# Fitting a nanobody to the strands and helix of a thioesterase

This site on a Sphingobacteriaceae thioesterase poses a mixed chemical problem. Strands, loops and a helical face place greasy side chains beside charged ones. A binder has to cover the nonpolar surface while finding partners for the polar groups it takes away from water.

Target sequence: MFTKPHEVHLRWSDLDPNFHLRHSSYYDLASQHRMDMLNSYGLTTTVMQEQYFAPVLLREECIFHREIRADDKIHIRLGLKEVINEGTRWTLVHQFTNFNNKRMAELTVDISWLNLKTRRLARPLPEIVKALYNSIMSEIG

Starting nanobody: EVQLVESGGGLVQAGESLRLSCAASGSVSKNAVMGWYRQPPGKQREGVAAIFGGSGTSYAESVKGRFAISKANAKNTVYLQMNSLRPEDTAVYYCKVNQGLRGYWGQGTQVTVSS

Structure prediction before any mutation:
């Protein structure tokens, strides 16, 4: 189960010398997509600062199925694979596809919601993060 | 594979209570997120309550303090206790279980609250 597709715009600086998307650029594109998604639900960096919490990246992994070339038209979709530790740890999957829905890459991240004052897990989980979960799952499913 | 069966819907008067049940059959992970959604007449489906791996809960603002979600792990059953019902709570209520990248929906149960 994934979100509807969102078009990804490749920049010249995202490419390697062979005009393929540089493997490090997948992570940057995925990170930007996650931030855009949070912003669309009202969970901005301002709100995070005011409420003293943030998502912290614990692990990321990308599986590359096909090279993305400079001229390719690419979509990204977001899936929420797992939510554990009373909602404080999320596993998100980013699916990169072309116009024919061929899977180009799959990027998985593990994040935790941290309390910025204590630098420990955000317990209790902020209400806006709970609302975010409900909103994402209503759209995905 | 998970199948969900809701029960407990019906017609009640404003101020009364109902308890919805959702029995999940099949292999349900203890890390599954289970929840309730509703679709009011003429509106889009909206989240009502969810229970996260173990004991974390979330509620829509409109139902906080009136509704309570709970789970009986031994029976793979999630409940929604709905107190102080209002006409605006009238909707088809759906149970959902999320595990992995899969979501499972029940068929829905009608709740109608008359004034």
């Amino acid at each position: 189960m994934f979100t509807k597709p969102h078009e990804v715009h490749l920049r010249w600086s995202d490419l390697d010398p062979n005009f393929h998307l540089r493997h490090s650029s997948y992570y940057d594109l995925a990170s930007q997509h996650r931030m855009d998604m949070l912003n669309s639900y009202g969970l901005t960096t301002t709100v995070m600062q005011e409420q003293y919490f943030a998502p912290v990246l614990l692990r990321e992994e990308c599986i590359f199925h096909r090279e993305i070339r400079a001229d390719d038209k690419i979509h990204i979709r977001l899936g929420l694979k797992e939510v554990i530790n009373e909602g404080t740890r999320w596993t998100l999957v980013h699916q990169f596809t072309n116009f024919n829905n061929k899977r180009m890459a799959e990027l998985t991240v593990d994040i935790s919601w941290l309390n910025l004052k204590t630098r420990r897990l955000a317990r209790p989980l902020p209400e806006i993060v709970k609302a975010l979960y409900n909103s994402i799952m209503s759209e995905i499913g | 594979e998970v199948q969900l069966v809701e029960s407990g819907g019906g017609l009640v008067q404003a101020g009364e209570s109902l308890r919805l049940s959702c029995a999940a059959s099949g292999s349900v992970s203890k890390n599954a997120v289970m929840g309730w959604y509703r679709q009011p007449p003429g509106k889009q489906r909206e989240g009502v309550a969810a229970i996260f791996g173990g004991s974390g809960t979330s509620y829509a603002e409109s139902v906080k303090g009136r509704f309570a979600i709970s789970k009986a792990n031994a029976k793979n059953t999630v409940y929604l206790q709905m107190n102080s019902l209002r006409p605006e709570d009238t909707a088809v209520y759906y149970c959902k279980v999320n595990q992995g990248l899969r979501g499972y929906w029940g068929q829905g149960t009608q709740v109608t609250v008359s004034s």

Numbering runs sequentially along each chain, without an antibody scheme. All structures and changes in binding here are predictions, not measurements.

At the start, the binder's Phe52, in CDR2, lies against the target's Val83, Glu86, Gly87 and Tyr133. In CDR3, Asn98 hydrogen-bonds to the target's Tyr133, while Leu101 rests among the target's Phe2, Gly79, Lys81 and Val93. A script chooses changes to the binder, and each mutant is compared with the template, the best design so far.

## V28I

Relative to the starting design, V28I is predicted to strengthen the association. Neither valine nor isoleucine at this CDR1 position makes steady contact with the target, but nearby Asn31 gains a hydrogen bond to the target's Glu82. The larger side chain may act indirectly by adjusting the loop. This mutant becomes the template.

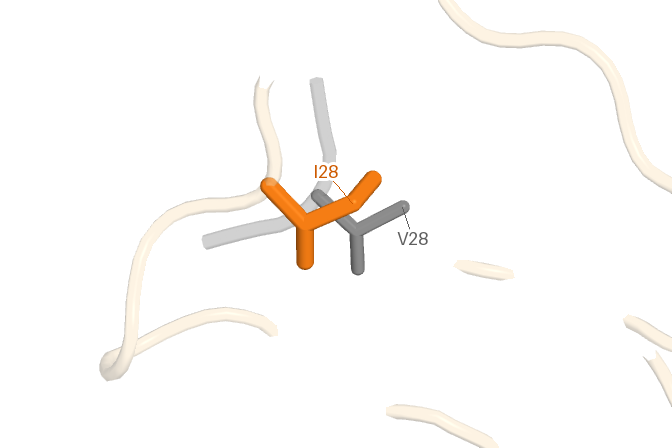
V28I, with no target residue near enough to draw; close-ups show old side chains in gray, new ones in orange and target residues in blue. Here and below, any dashes link polar atoms that lie close in one sampled model; the text follows the consensus of the predictions, so the two can differ.

## Y59S + G100D + L101F

With Y59S + G100D + L101F, the binder is modelled to grip far worse. Tyr59 only grazes the target's Asn134, and Gly100 its Leu80 and Lys81, whereas Leu101 is well embedded. Swapping that leucine for a rigid ring is a plausible culprit, but the mutant has no reliable pose to check. The template stays.

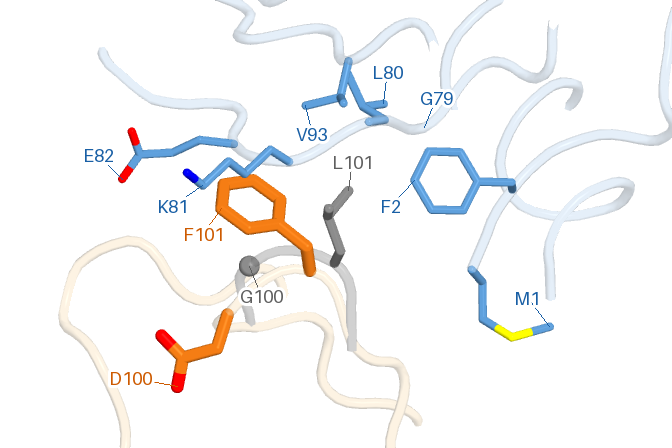
L101F and G100D, overlaid on the template's pose, near the target's Phe2, Leu80, Lys81 and Val93.

## G56Y + G100L + L101M

Once G56Y + G100L + L101M is in the sequence, predicted affinity is far lower. Two glycines, one beside the target's Glu86 and one beside its Leu80 and Lys81, acquire bulky side chains, and Leu101 loses its branched shape. Crowding could be responsible, though no trustworthy arrangement emerges. None of the changes is kept.

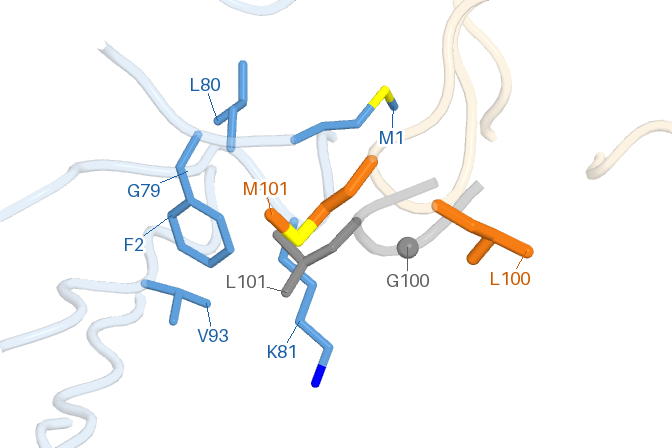
L101M and G100L beside the target's Met1, Phe2, Leu80, Lys81 and Val93.

## G56S + N98D + L101G

Relative to the template, G56S + N98D + L101G greatly weakens the computed association. Serine is a modest addition near the target's Glu86, but glycine removes Leu101's side chain altogether, and aspartate brings a charge beside the target's Tyr133 and Met137. Either could be costly. The pose is too uncertain to say, and the template stands.

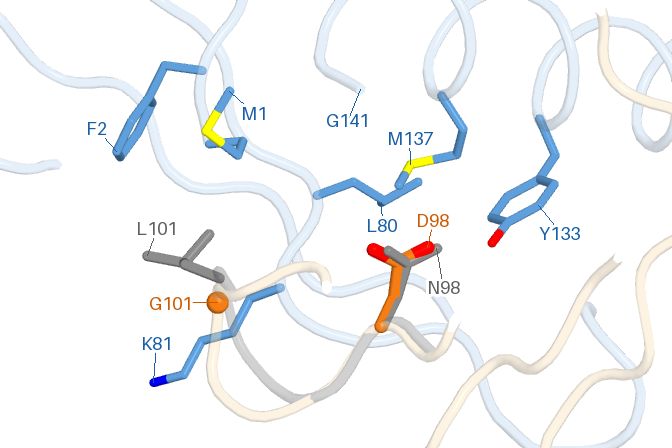
L101G and N98D, overlaid on the template's pose, with the target's Phe2, Lys81, Tyr133 and Met137.

## F52Y + N98H

With F52Y + N98H, the binder is predicted to grip better. Tyr52 keeps the phenylalanine's contacts and reaches the target's Leu125. His98 retains the hydrogen bond to the target's Tyr133, adds one to its Leu80 backbone, and touches its Met1, Leu80 and Met137. Histidine's ring offers both polar atoms and a flat face, which seems to suit this mixed patch.

Elsewhere, the binder's Ser55 switches to a backbone-to-backbone bond with the target's Glu86, and its Lys96 bonds to the target's Met137 backbone. The two changes share the credit, and both enter the template.

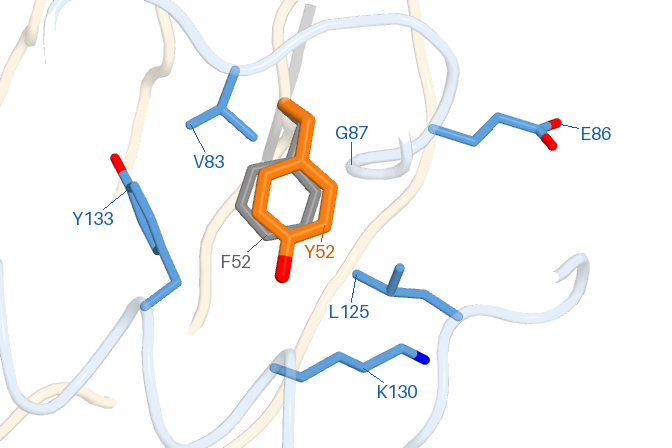
F52Y among the target's Val83, Glu86, Gly87, Leu125 and Tyr133.

## G103R

Once G103R is in the sequence, affinity is expected to be far lower. Gly103, in CDR3, merely brushes the target's Met1. Arginine lies against it and hydrogen-bonds to the backbone of the target's Ile140 and Gly141. However, the binder's Leu101 loses the target's Val93, and the new Lys96 and Ser55 bonds disappear. Contacts with the target's chain ends apparently do not repay that disturbance, so Gly103 stays.

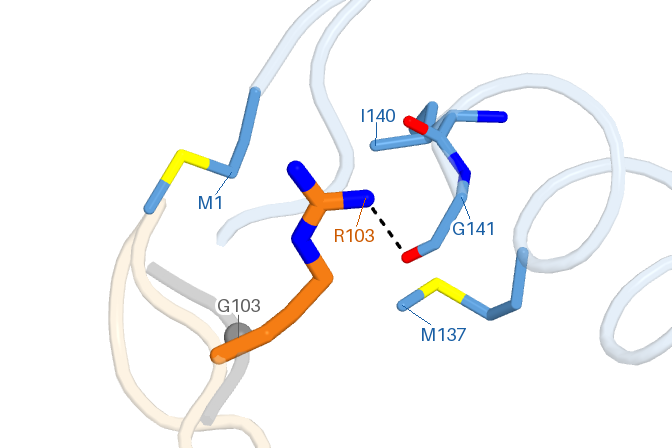
G103R near the target's Met1, Met137, Ile140 and Gly141.

## G53K

Relative to the template, G53K is predicted to weaken the association. Gly53, in CDR2, pairs its backbone with the target's Val83 and Asn85. Lysine pairs with the target's Glu86 instead, which Ser55 relinquishes, and gains no salt bridge. Glycine's flexibility probably helps this turn fit, and it is retained.

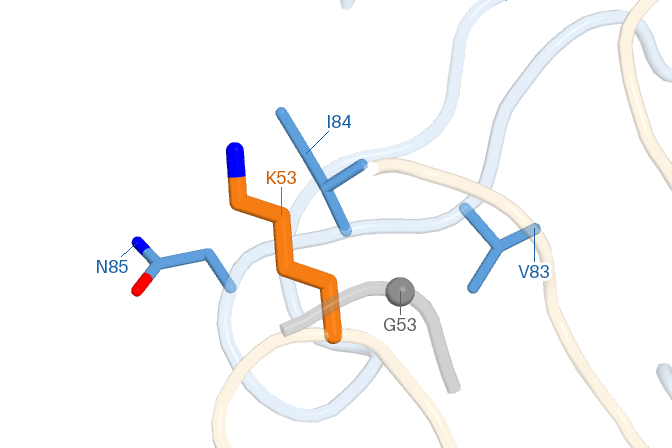
G53K beside the target's Val83, Ile84 and Asn85.

## Y52F + R102T

With Y52F + R102T, the modelled grip is worse. Returning to phenylalanine gives up the target's Leu125, while CDR3 position 102 only skims the target's Met1 either way. The binder's Ala50 gains contact with the target's Tyr133, but the Ser55 and Lys96 bonds go. Either change could be responsible, and neither is kept.

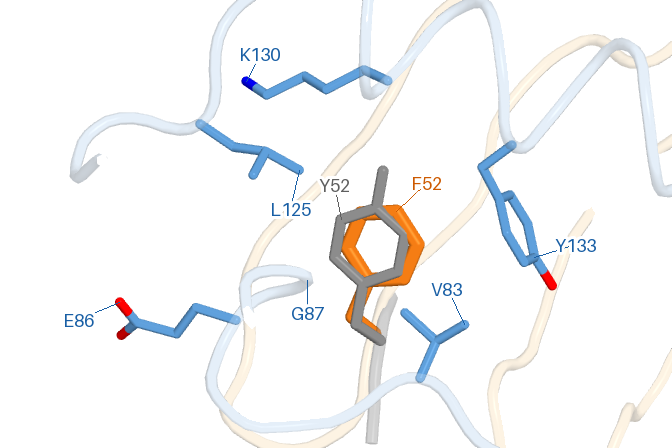
Y52F with the target's Val83, Glu86, Leu125 and Tyr133.

## Y52F + G54E + L101F

Once Y52F + G54E + L101F is in the sequence, computed affinity is far lower. Phe101 keeps only the target's Lys81 from the leucine's contacts. Phe52 trades the target's Val83 and Leu125 for Lys130, and Glu54, replacing a CDR2 glycine with no steady contact, hardly reaches the target's Glu86. The binder's Asn31 and Gly53 also let go of the target's Glu82 and Val83. All three loops seem to fit less well, and the template is unchanged.

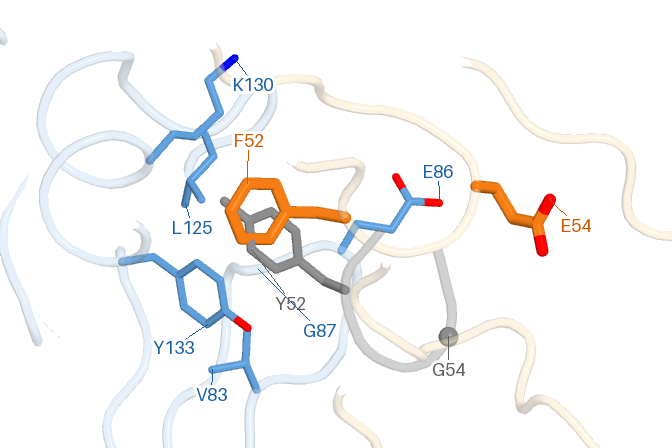
Y52F and G54E near the target's Val83, Glu86, Lys130 and Tyr133.

## Y52F + G54E

Relative to the template, Y52F + G54E sharply weakens the predicted association, so the previous loss does not require L101F. The binder's Glu54 and Ser55 hydrogen-bond to the target's Glu86, but Phe52 now touches only the target's Tyr133, and the Asn31 and Gly53 contacts are lost again. The loop appears to gain polar bonds at the expense of seating its ring. The pair is set aside.

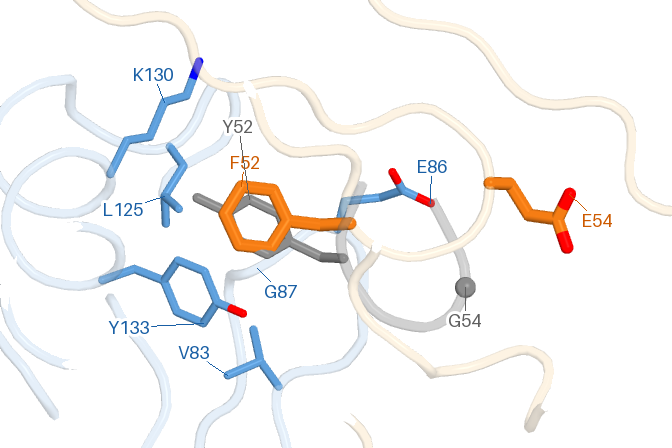
Y52F and G54E with the target's Val83, Glu86, Gly87 and Tyr133.

## S55T

With S55T, the binder is expected to grip worse. Threonine bonds to the target's Glu86 through its side chain in place of serine's backbone pairing, and the binder's Gly53 loses its bonds to the target's Val83 and Asn85. A branched side chain may strain the turn here. Ser55 remains.

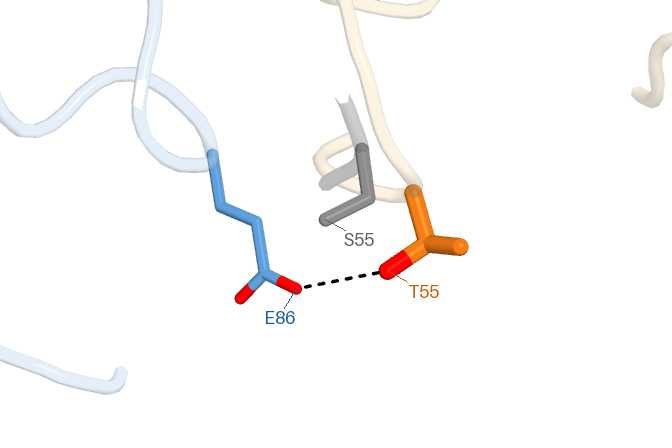
S55T beside the target's Glu86.

## R102M

Once R102M is in the sequence, predicted affinity is lower. Both side chains make only glancing contact with the target's Met1, and nothing else shifts, so the contacts do not explain the loss. Arg102 stays.

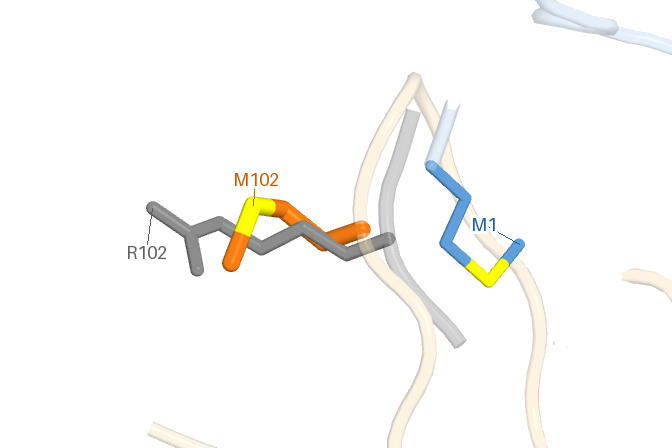
R102M near the target's Met1.

## Y52F + G54E + G56T

Relative to the template, Y52F + G54E + G56T is predicted to strengthen the association. Gly56 scarcely meets the target's Glu86, but Thr56 bonds to it through both backbone and side chain and rests against it and the target's Leu125. The binder's Glu54 backbone and Ser55 also bond to Glu86. Phe52 holds the target's Val83, Glu86, Gly87 and Tyr133, although the Asn31 bond to Glu82 and Gly53 bond to Val83 are lost.

Because Y52F + G54E alone fares far worse, G56T makes the difference in this background. Its hydroxyl suits a carboxylate, and its methyl group plausibly covers the leucine that Tyr52 used to reach. All three changes enter the template.

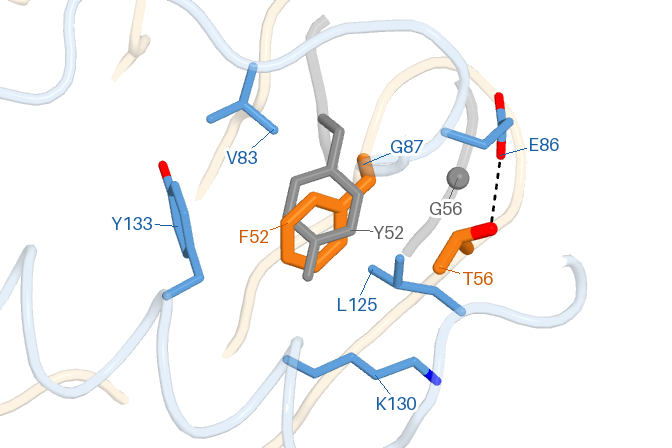
Y52F and G56T among the target's Val83, Glu86, Gly87, Leu125 and Tyr133.

## T56S + H98D

With T56S + H98D, the modelled grip is far worse, and no dependable pose is found. Serine lacks threonine's methyl group, while aspartate replaces a ring lying against the target's Leu80, Tyr133 and Met137 with a small charged group. Both mutants carrying Asp98 fare badly, which suggests a burial penalty, though neither isolates it. The template holds.

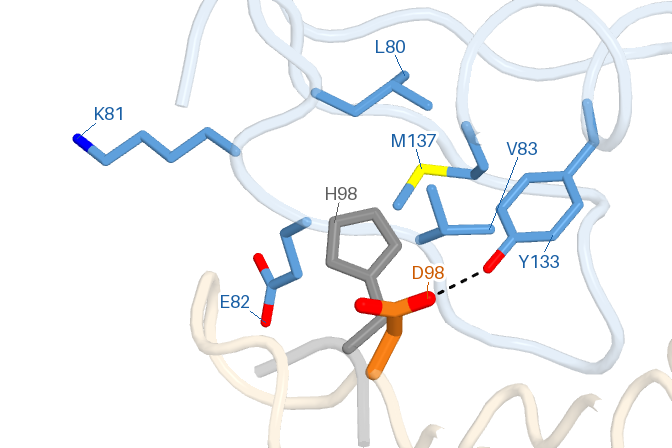
H98D with the target's Leu80, Tyr133 and Met137.

## S55G + S58D

Once S55G + S58D is in the sequence, affinity is expected to be far lower. Ser58, in CDR2, rests on the target's Lys130. Aspartate forms a salt bridge there but also approaches the target's negatively charged Glu127. Meanwhile Gly55 loses serine's bonds to the target's Glu86, and Phe52 leaves the target's Tyr133. Repulsion and a looser loop may both contribute, and neither change is kept.

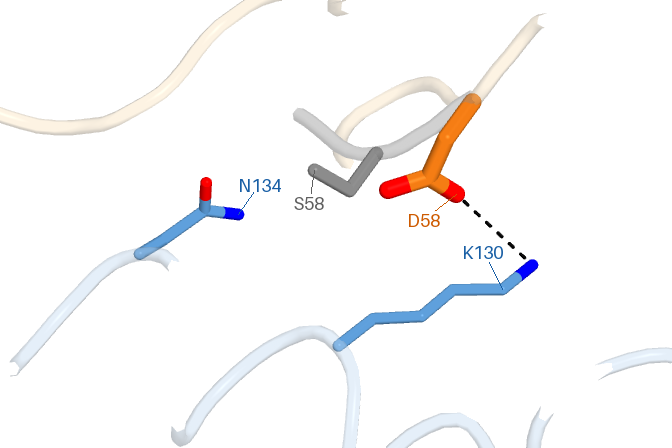
S58D beside the target's Lys130 and Asn134.

## R102S

Relative to the template, R102S leaves the predicted association about the same. Serine, like arginine, only brushes the target's Met1. A positive charge therefore seems dispensable here, at least in this template, which keeps Arg102.

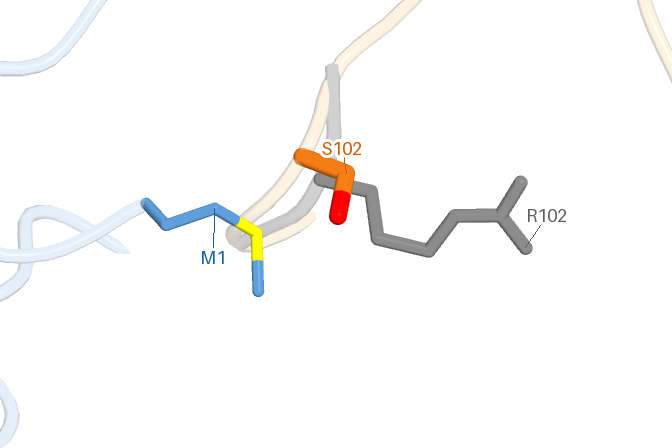
R102S near the target's Met1.

## The resulting design

The best design carries V28I + G54E + G56T + N98H, with position 52 back at phenylalanine. It is predicted to bind far better than the start, and its interface is modelled with confidence.

Final sequence: EVQLVESGGGLVQAGESLRLSCAASGSISKNAVMGWYRQPPGKQREGVAAIFGESTTSYAESVKGRFAISKANAKNTVYLQMNSLRPEDTAVYYCKVHQGLRGYWGQGTQVTVSS

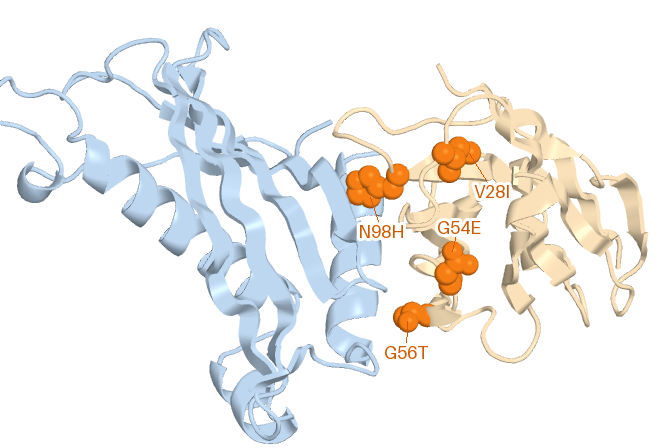
The final complex, with the target in pale blue, the binder in pale orange and the side chains that differ from the start as orange spheres.

## What this target wants from a binder

The predictions favor a CDR2 that surrounds the target's Glu86 with hydrogen-bond donors: the backbone of position 54, serine at 55 and threonine at 56. Beside them, an aromatic ring at 52 should stay seated against the target's Val83 and Tyr133. Glycine is preferred to lysine at 53, and isoleucine at 28 seems to help indirectly.

In CDR3, they favor histidine at 98, combining hydrogen bonds with nonpolar contact around the target's Leu80, Tyr133 and Met137. Leucine at 101 covers the patch around the target's Phe2 and Val93, and every mutant replacing it fares far worse, though always alongside other changes.

The predictions argue against arginine at 103, methionine at 102, threonine at 55, and the Phe52 and Glu54 pair without Thr56. Aspartate at 58 or 98 is also suspect. On this surface, a new hydrogen bond or salt bridge appears worthwhile only when the main nonpolar contacts survive it.